Biochemist: An arginine stands out on this site, on a strand among neighbours that mix polar and greasy side chains. The target is a Bacteroidota hydrolase, possibly just one domain, and the binder is an antibody Fv.

Target: MILIGPKIDLTFTRSLFLSTLIQYNNQINNINMNVRFQWRFAPASDLFIVYTDNYYADLLRSKGSALVLKATYWLNL

Starting design: VH: QVQLVESGGGLVQPGGSLRLSCAASGLTISSDDMNWVRQAPGKGLEWVSVIWVGGPTLYADSVKGRFTISRHNSKNTLYLEMNSLRPEDTAVYYCARTPLYSPTVMDVWGQGTTVTVSS VL: DIQLTQSPSSLSASVGDRVTITCQASQDIGDYLNWYQQKPGKAPKLLIYDATTLQTGVPSRFSASGSGTDFTFTISSLQPEDIATYYCQHINFFGDFPATFGGGTKVEIK

Structural biologist: That is Arg36. Numbering runs sequentially along each chain; binder residues are labelled heavy or light, and the rest are the target's. Every structure here is modelled, so every effect on binding is a prediction.

Biochemist: The first mutant changes heavy glycine 54 to alanine and light phenylalanine 93 to alanine. In CDR-H2, the glycine's backbone hydrogen-bonds to Asn32 and Asn54; in CDR-L3, the phenylalanine meets Gln38 and its backbone bonds to Lys7. Is predicted binding stronger or weaker?

Structural biologist: Weaker, with no reliable pose. An added methyl may crowd the strands, or the lost ring may matter.

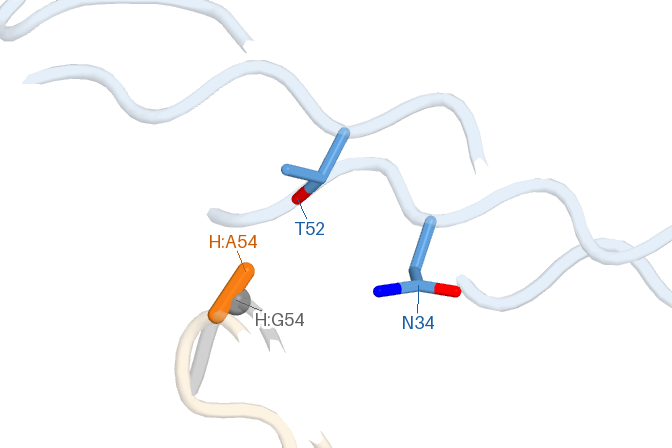
Heavy glycine 54 to alanine near Asn34 and Thr52, with old side chains gray, new ones orange and target residues blue. The close-ups each come from a single predicted structure, whose polar contacts are dashed; the text follows the consensus of the predictions, so the two can differ.

Biochemist: Next come heavy tryptophan 52 to phenylalanine and heavy leucine 58 to glycine, in CDR-H2. The tryptophan rests against Leu21, Asn34 and Arg36; the leucine grazes Leu21. Is this a stronger predicted binder than the running best?

Structural biologist: No, weaker. Its placement is uncertain, though both edits remove surface that could cover Leu21.

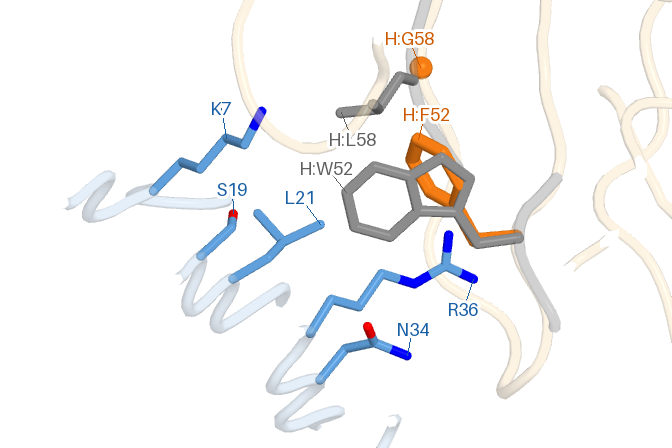
Heavy tryptophan 52 to phenylalanine and leucine 58 to glycine near Leu21, Asn34 and Arg36.

Biochemist: Take heavy threonine 104 to valine, in CDR-H3, and light glycine 95 to alanine, in CDR-L3. The threonine brushes Gln38 and Arg40; the glycine's backbone bonds to Asp9. Does the pair hurt or help predicted binding?

Structural biologist: Neither. The valine still brushes Gln38, and the alanine's backbone bonds to Lys7 instead, plausibly an even trade.

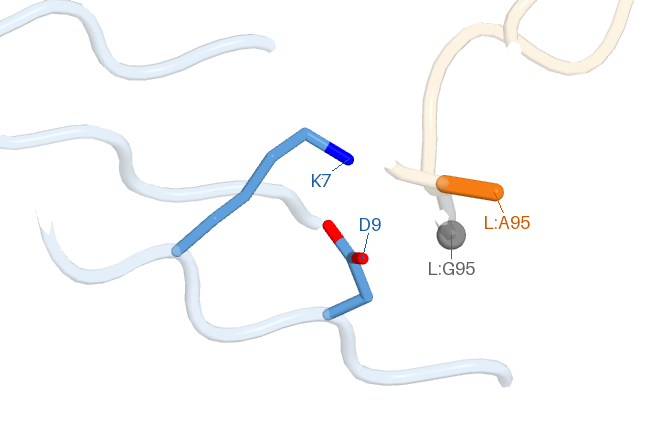
Light glycine 95 to alanine beside Lys7 and Asp9.

Biochemist: Now heavy tryptophan 52 to leucine, at the Leu21, Asn34 and Arg36 patch, with light phenylalanine 94 to arginine, where a CDR-L3 ring lies against Asp9 and Phe17. How would you categorise the predicted effect?

Structural biologist: Affinity-neutral. The leucine keeps only Arg36, while the arginine retains both neighbours and hydrogen-bonds to Thr11. That gain may offset the loss.

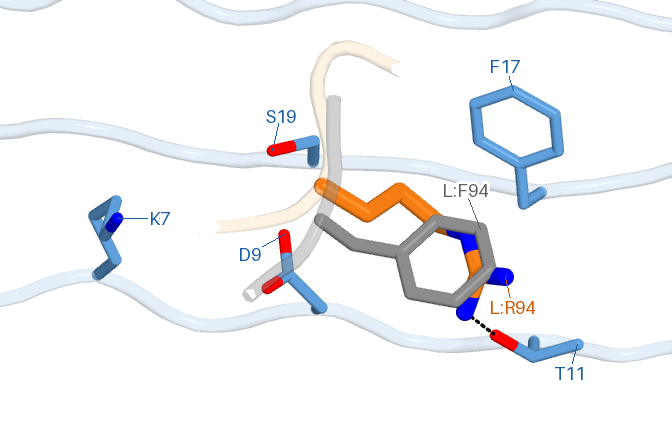
Light phenylalanine 94 to arginine near Asp9, Thr11 and Phe17.

Biochemist: Heavy Asp33, in CDR-H1, forms a salt bridge with Arg36; light Tyr32, in CDR-L1, leans on Phe17 and Arg40. Is modelled binding better after heavy aspartate 33 to phenylalanine and light tyrosine 32 to asparagine?

Structural biologist: No, it's worse, and the pose is unresolved. Leaving Arg36 without its counter-charge is one possible cause.

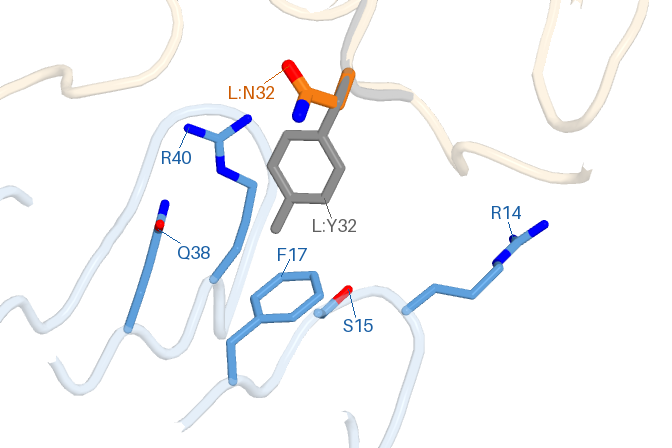
Light tyrosine 32 to asparagine, overlaid on the earlier pose, near Phe17 and Arg40.

Biochemist: This mutant has heavy tryptophan 52 to glutamate and heavy proline 56 to asparagine. Both original CDR-H2 rings touch Leu21 and Asn34; the tryptophan also reaches Arg36, and the proline Asn32. Stronger or weaker in the prediction?

Structural biologist: Weaker, without a trustworthy pose. Polar replacements probably make poor neighbours for Leu21.

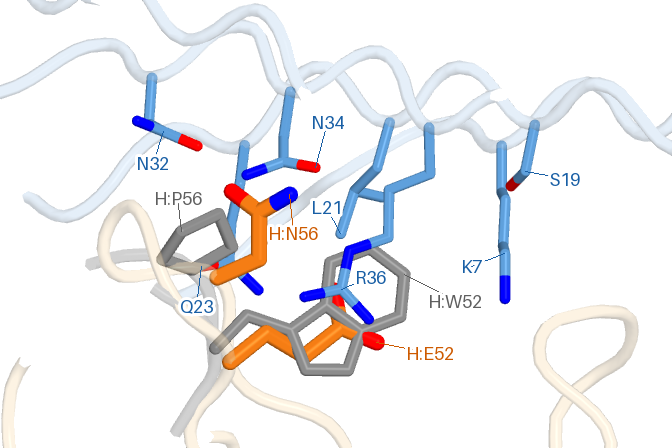
Heavy tryptophan 52 to glutamate and proline 56 to asparagine around Leu21, Asn32, Asn34 and Arg36.

Biochemist: Consider heavy glycine 54 to glutamine, at the backbone bonds to Asn32 and Asn54, plus light aspartate 50 to phenylalanine, at CDR-L2's salt bridge with Arg40. Is it predicted to beat the running best?

Structural biologist: No, it's weaker, and cannot be placed reliably. Glutamine may not fit, and phenylalanine offers no polar group in place of the acid.

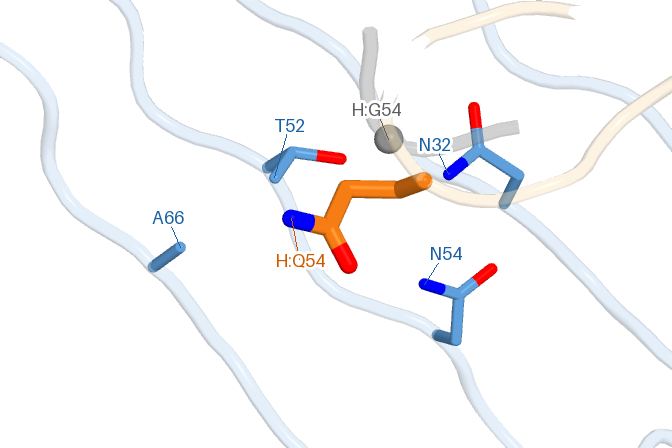
Heavy glycine 54 to glutamine near Asn32, Thr52 and Asn54.

Biochemist: What about heavy aspartate 33 to serine and heavy glycine 54 to histidine, at the Arg36 bridge and the bonds to Asn32 and Asn54? Do they hurt or help modelled binding?

Structural biologist: They hurt, and no dependable pose emerges. Lost charge, added bulk or both could be responsible.

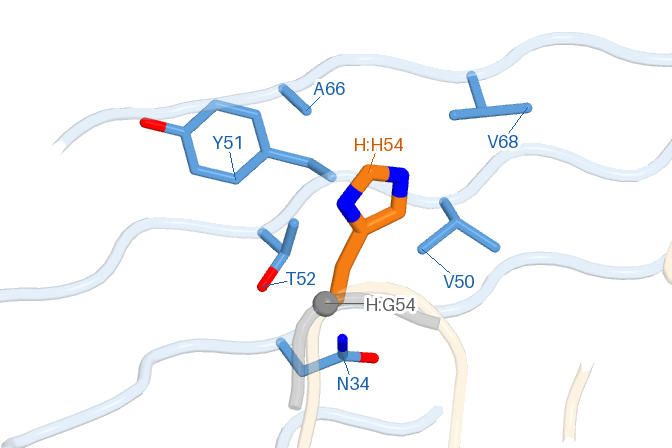
Heavy glycine 54 to histidine, overlaid on the earlier pose, near Asn34, Val50 and Thr52.

Biochemist: Then heavy leucine 100 to methionine, where CDR-H3 contacts Phe48 and Val68, and light tyrosine 32 to glycine, beside Phe17 and Arg40. Which predicted category?

Structural biologist: Affinity-neutral, though the pose is doubtful, so contacts cannot explain it. Methionine does preserve leucine's greasy character.

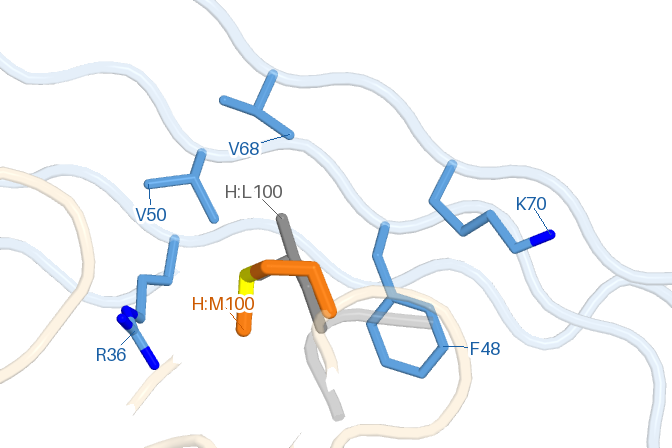
Heavy leucine 100 to methionine near Phe48, Val68 and Lys70.

Biochemist: Heavy proline 56 to leucine alters the contact with Leu21, Asn32 and Asn34, and light aspartate 50 to leucine alters Arg40's partner. Is predicted binding better, or not?

Structural biologist: Not; it's worse, with uncertain placement. Proline may hold its loop in shape, and leucine cannot hydrogen-bond through its side chain.

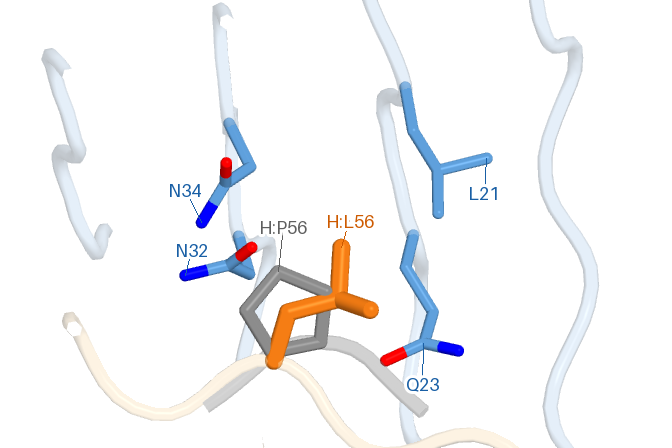
Heavy proline 56 to leucine near Leu21, Asn32 and Asn34.

Biochemist: Next are heavy valine 53 to isoleucine, whose CDR-H2 backbone bonds to Asn34, and light aspartate 50 to tyrosine, again opposite Arg40. Stronger or weaker, as modelled?

Structural biologist: Stronger, making this the running best. The isoleucine keeps the backbone bond. The tyrosine lies against Arg40 and Ala44 and hydrogen-bonds to Asp46, so a ring with a hydroxyl seems to suit this charged patch. Heavy Tyr101 gains a backbone bond to Thr72 and light Thr53 reaches Trp74, while light Asp28 loses its bridge to Arg14. Neither edit can take sole credit.

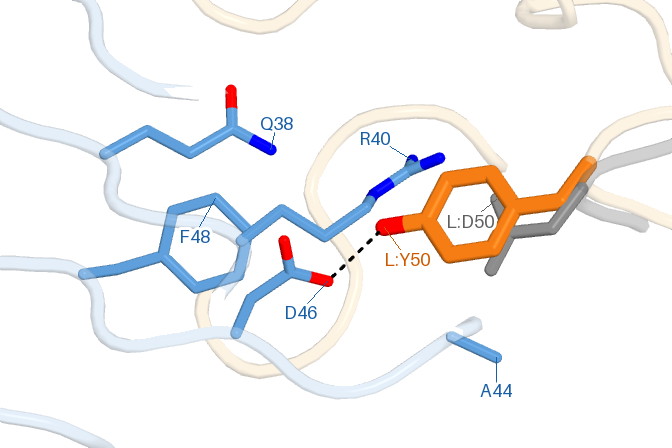
Light aspartate 50 to tyrosine among Arg40, Ala44 and Asp46.

Biochemist: On that design, light Tyr32 only skims Phe17, Gln38 and Arg40, and light Phe93 sits against Arg36, Phe48 and Val50. Do light tyrosine 32 to leucine and light phenylalanine 93 to arginine give a stronger predicted binder?

Structural biologist: No, an equivalent one. The leucine makes no lasting contact, while the arginine shifts to Phe17 and hydrogen-bonds to Gln38, perhaps compensating.

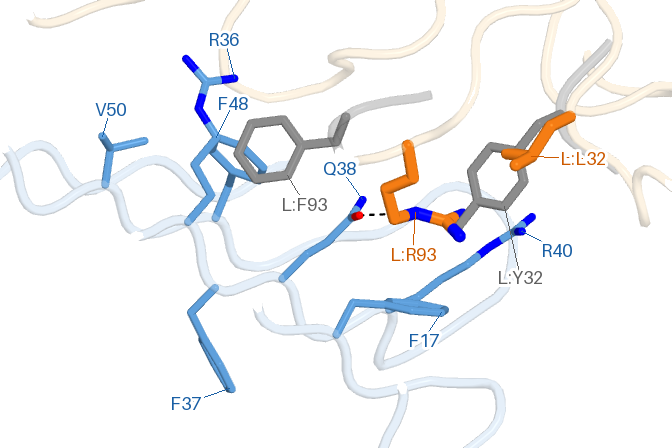
Light tyrosine 32 to leucine and phenylalanine 93 to arginine around Phe17, Arg36, Gln38 and Phe48.

Biochemist: Back in CDR-H2, take heavy threonine 57 to leucine and heavy leucine 58 to phenylalanine. The threonine's backbone bonds to Gln23; the original leucine now has no consistent contact. Do they hurt or help in the prediction?

Structural biologist: They help, and both enter the running best. The Gln23 bond survives and the phenylalanine settles against Leu21. That hydrophobic cover may outweigh losing heavy Tyr101's bond to Thr72 and light Phe94's contacts with Arg36 and Gln38.

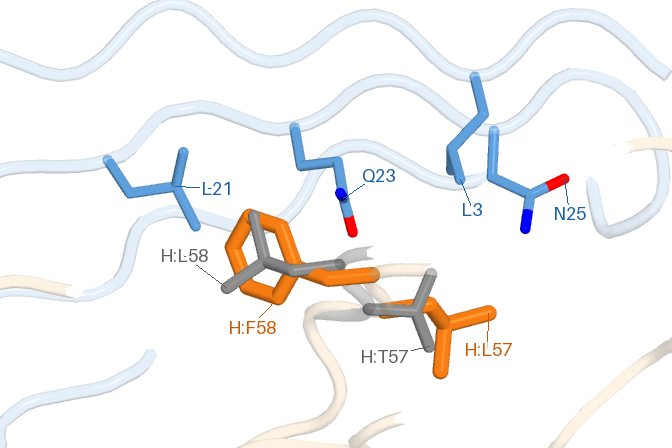
Heavy threonine 57 to leucine and leucine 58 to phenylalanine near Leu3, Leu21 and Gln23.

Biochemist: Categorise the prediction for heavy aspartate 33 to phenylalanine with heavy glycine 54 to serine. The originals still hold Arg36 and the Asn32 and Asn54 pair, respectively.

Structural biologist: Strongly affinity-reducing, with no credible pose. Every mutant so far that changes either position falls behind, suggesting the charge and the tight fit matter, though neither is changed alone.

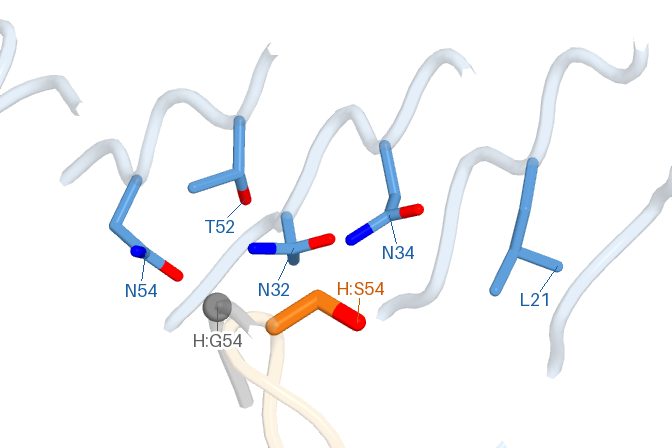
Heavy glycine 54 to serine, overlaid on the earlier pose, near Asn32, Asn34 and Asn54.

Biochemist: Heavy phenylalanine 58 to tyrosine adds a hydroxyl by Leu21; light phenylalanine 93 to tyrosine adds one by Arg36, Gln38 and Phe48. Is computed binding better?

Structural biologist: No, worse. Heavy Tyr58 keeps Leu21. Light Tyr93 keeps Arg36 and bonds to Lys7 through its backbone, but loses Gln38 and Phe48. The hydroxyls may be awkward to bury.

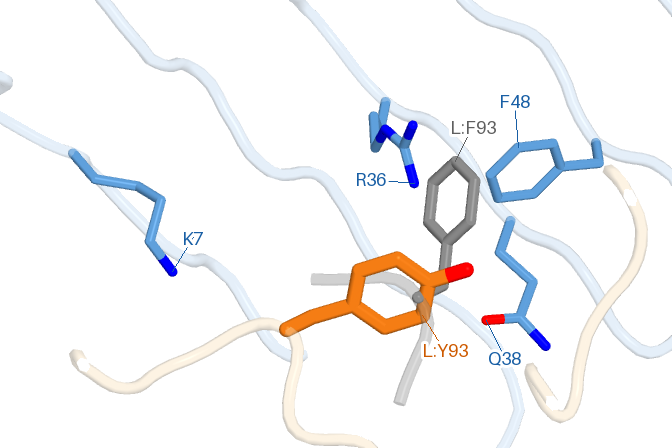
Light phenylalanine 93 to tyrosine near Lys7, Arg36, Gln38 and Phe48, with the old binder overlaid on the new pose.

Biochemist: Now heavy proline 103 to alanine, in CDR-H3, and light glycine 30 to aspartate, in CDR-L1. Neither original holds a stable contact in the running best. Stronger or weaker predicted binding?

Structural biologist: Much stronger, so both are kept. The aspartate forms a salt bridge with Arg14, on a target loop. The alanine only grazes Asp46, but the backbones of heavy Pro99 and Tyr101 gain bonds to Lys70 and Thr72. Charge pairing and a more pliable CDR-H3 could both contribute.

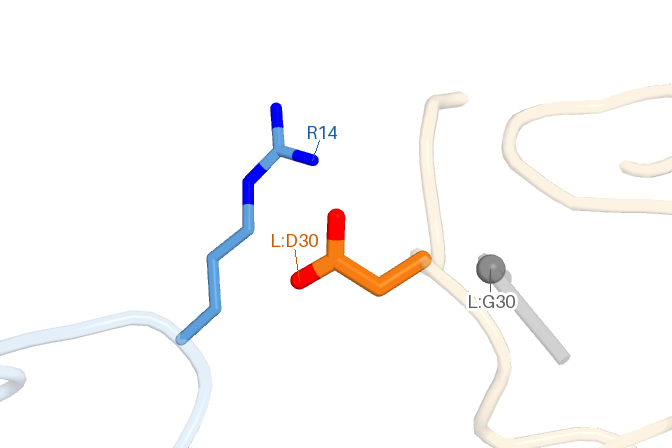
Light glycine 30 to aspartate beside Arg14.

Biochemist: Take heavy isoleucine 53 to serine, at the backbone bond to Asn34, and light phenylalanine 94 to tryptophan, now against Phe17, Leu18 and Ser19. Does the prediction put this above the running best?

Structural biologist: No, far below. The serine loses that bond. The tryptophan keeps Phe17 but shifts toward Lys7 and Asp9, and heavy Ser31 and Pro99 lose their backbone bonds to Lys70. The binder appears to reseat less favourably.

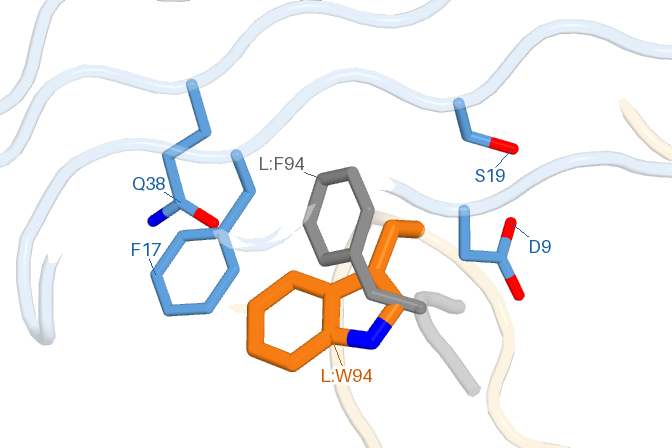
Light phenylalanine 94 to tryptophan near Asp9, Phe17 and Ser19, with the old binder overlaid on the new pose.

Biochemist: In CDR-H3, heavy Leu100 touches Phe48, while heavy Tyr101 lies along Lys70 and bonds to Thr72 through its backbone. Do heavy leucine 100 to tryptophan and heavy tyrosine 101 to tryptophan hurt or help modelled binding?

Structural biologist: They hurt greatly. Heavy Trp100 spreads over Phe48, Lys70, Ala71 and Thr72, while heavy Trp101 moves to Asp46. Backbone bonds to Thr72, Lys70 and Asp9 disappear, suggesting the bulk displaces the loops.

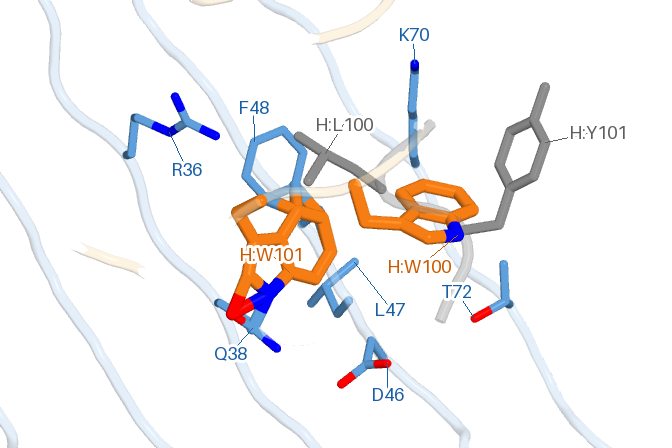
Heavy leucine 100 and tyrosine 101, each to tryptophan, near Asp46, Phe48, Lys70 and Thr72, with the old binder overlaid on the new pose.

Biochemist: Which design comes out best overall?

Structural biologist: The one carrying heavy Ile53, Leu57, Phe58 and Ala103 with light Asp30 and Tyr50. Its interface is confidently modelled, and its predicted binding is far better than the start's.

Final design: VH: QVQLVESGGGLVQPGGSLRLSCAASGLTISSDDMNWVRQAPGKGLEWVSVIWIGGPLFYADSVKGRFTISRHNSKNTLYLEMNSLRPEDTAVYYCARTPLYSATVMDVWGQGTTVTVSS VL: DIQLTQSPSSLSASVGDRVTITCQASQDIDDYLNWYQQKPGKAPKLLIYYATTLQTGVPSRFSASGSGTDFTFTISSLQPEDIATYYCQHINFFGDFPATFGGGTKVEIK

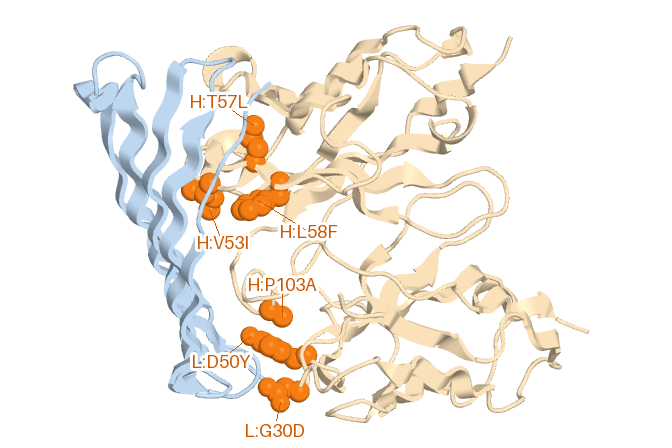
The final complex, with the target pale blue, the binder pale orange and side chains that differ from the start as orange spheres.

Biochemist: So what does this target want?

Structural biologist: The predictions favor acids facing its basic residues: heavy Asp33 at Arg36, heavy Asp32 at Lys70, light Asp30 at Arg14 and light Asp31 at Arg40. Light position 50 seems best served by tyrosine, lying along Arg40 and bonding to Gln38 and Asp46.

They also favor hydrophobic cover, with heavy Trp52, Pro56 and Phe58 around Leu21, heavy Leu100 and light Phe93 on Phe48, and light Phe94 on Phe17. Backbone bonds from heavy Ile53, Gly54, Leu57, Pro99 and Tyr101 appear to anchor the loops to the strands.

Since edits come in pairs, the cautions are inferences: avoid any side chain at heavy 54, losing the acid at heavy 33, replacing heavy Pro56, purely greasy residues at light 50, added hydroxyls at heavy 58 and light 93, and tryptophans at heavy 100 and 101 or light 94.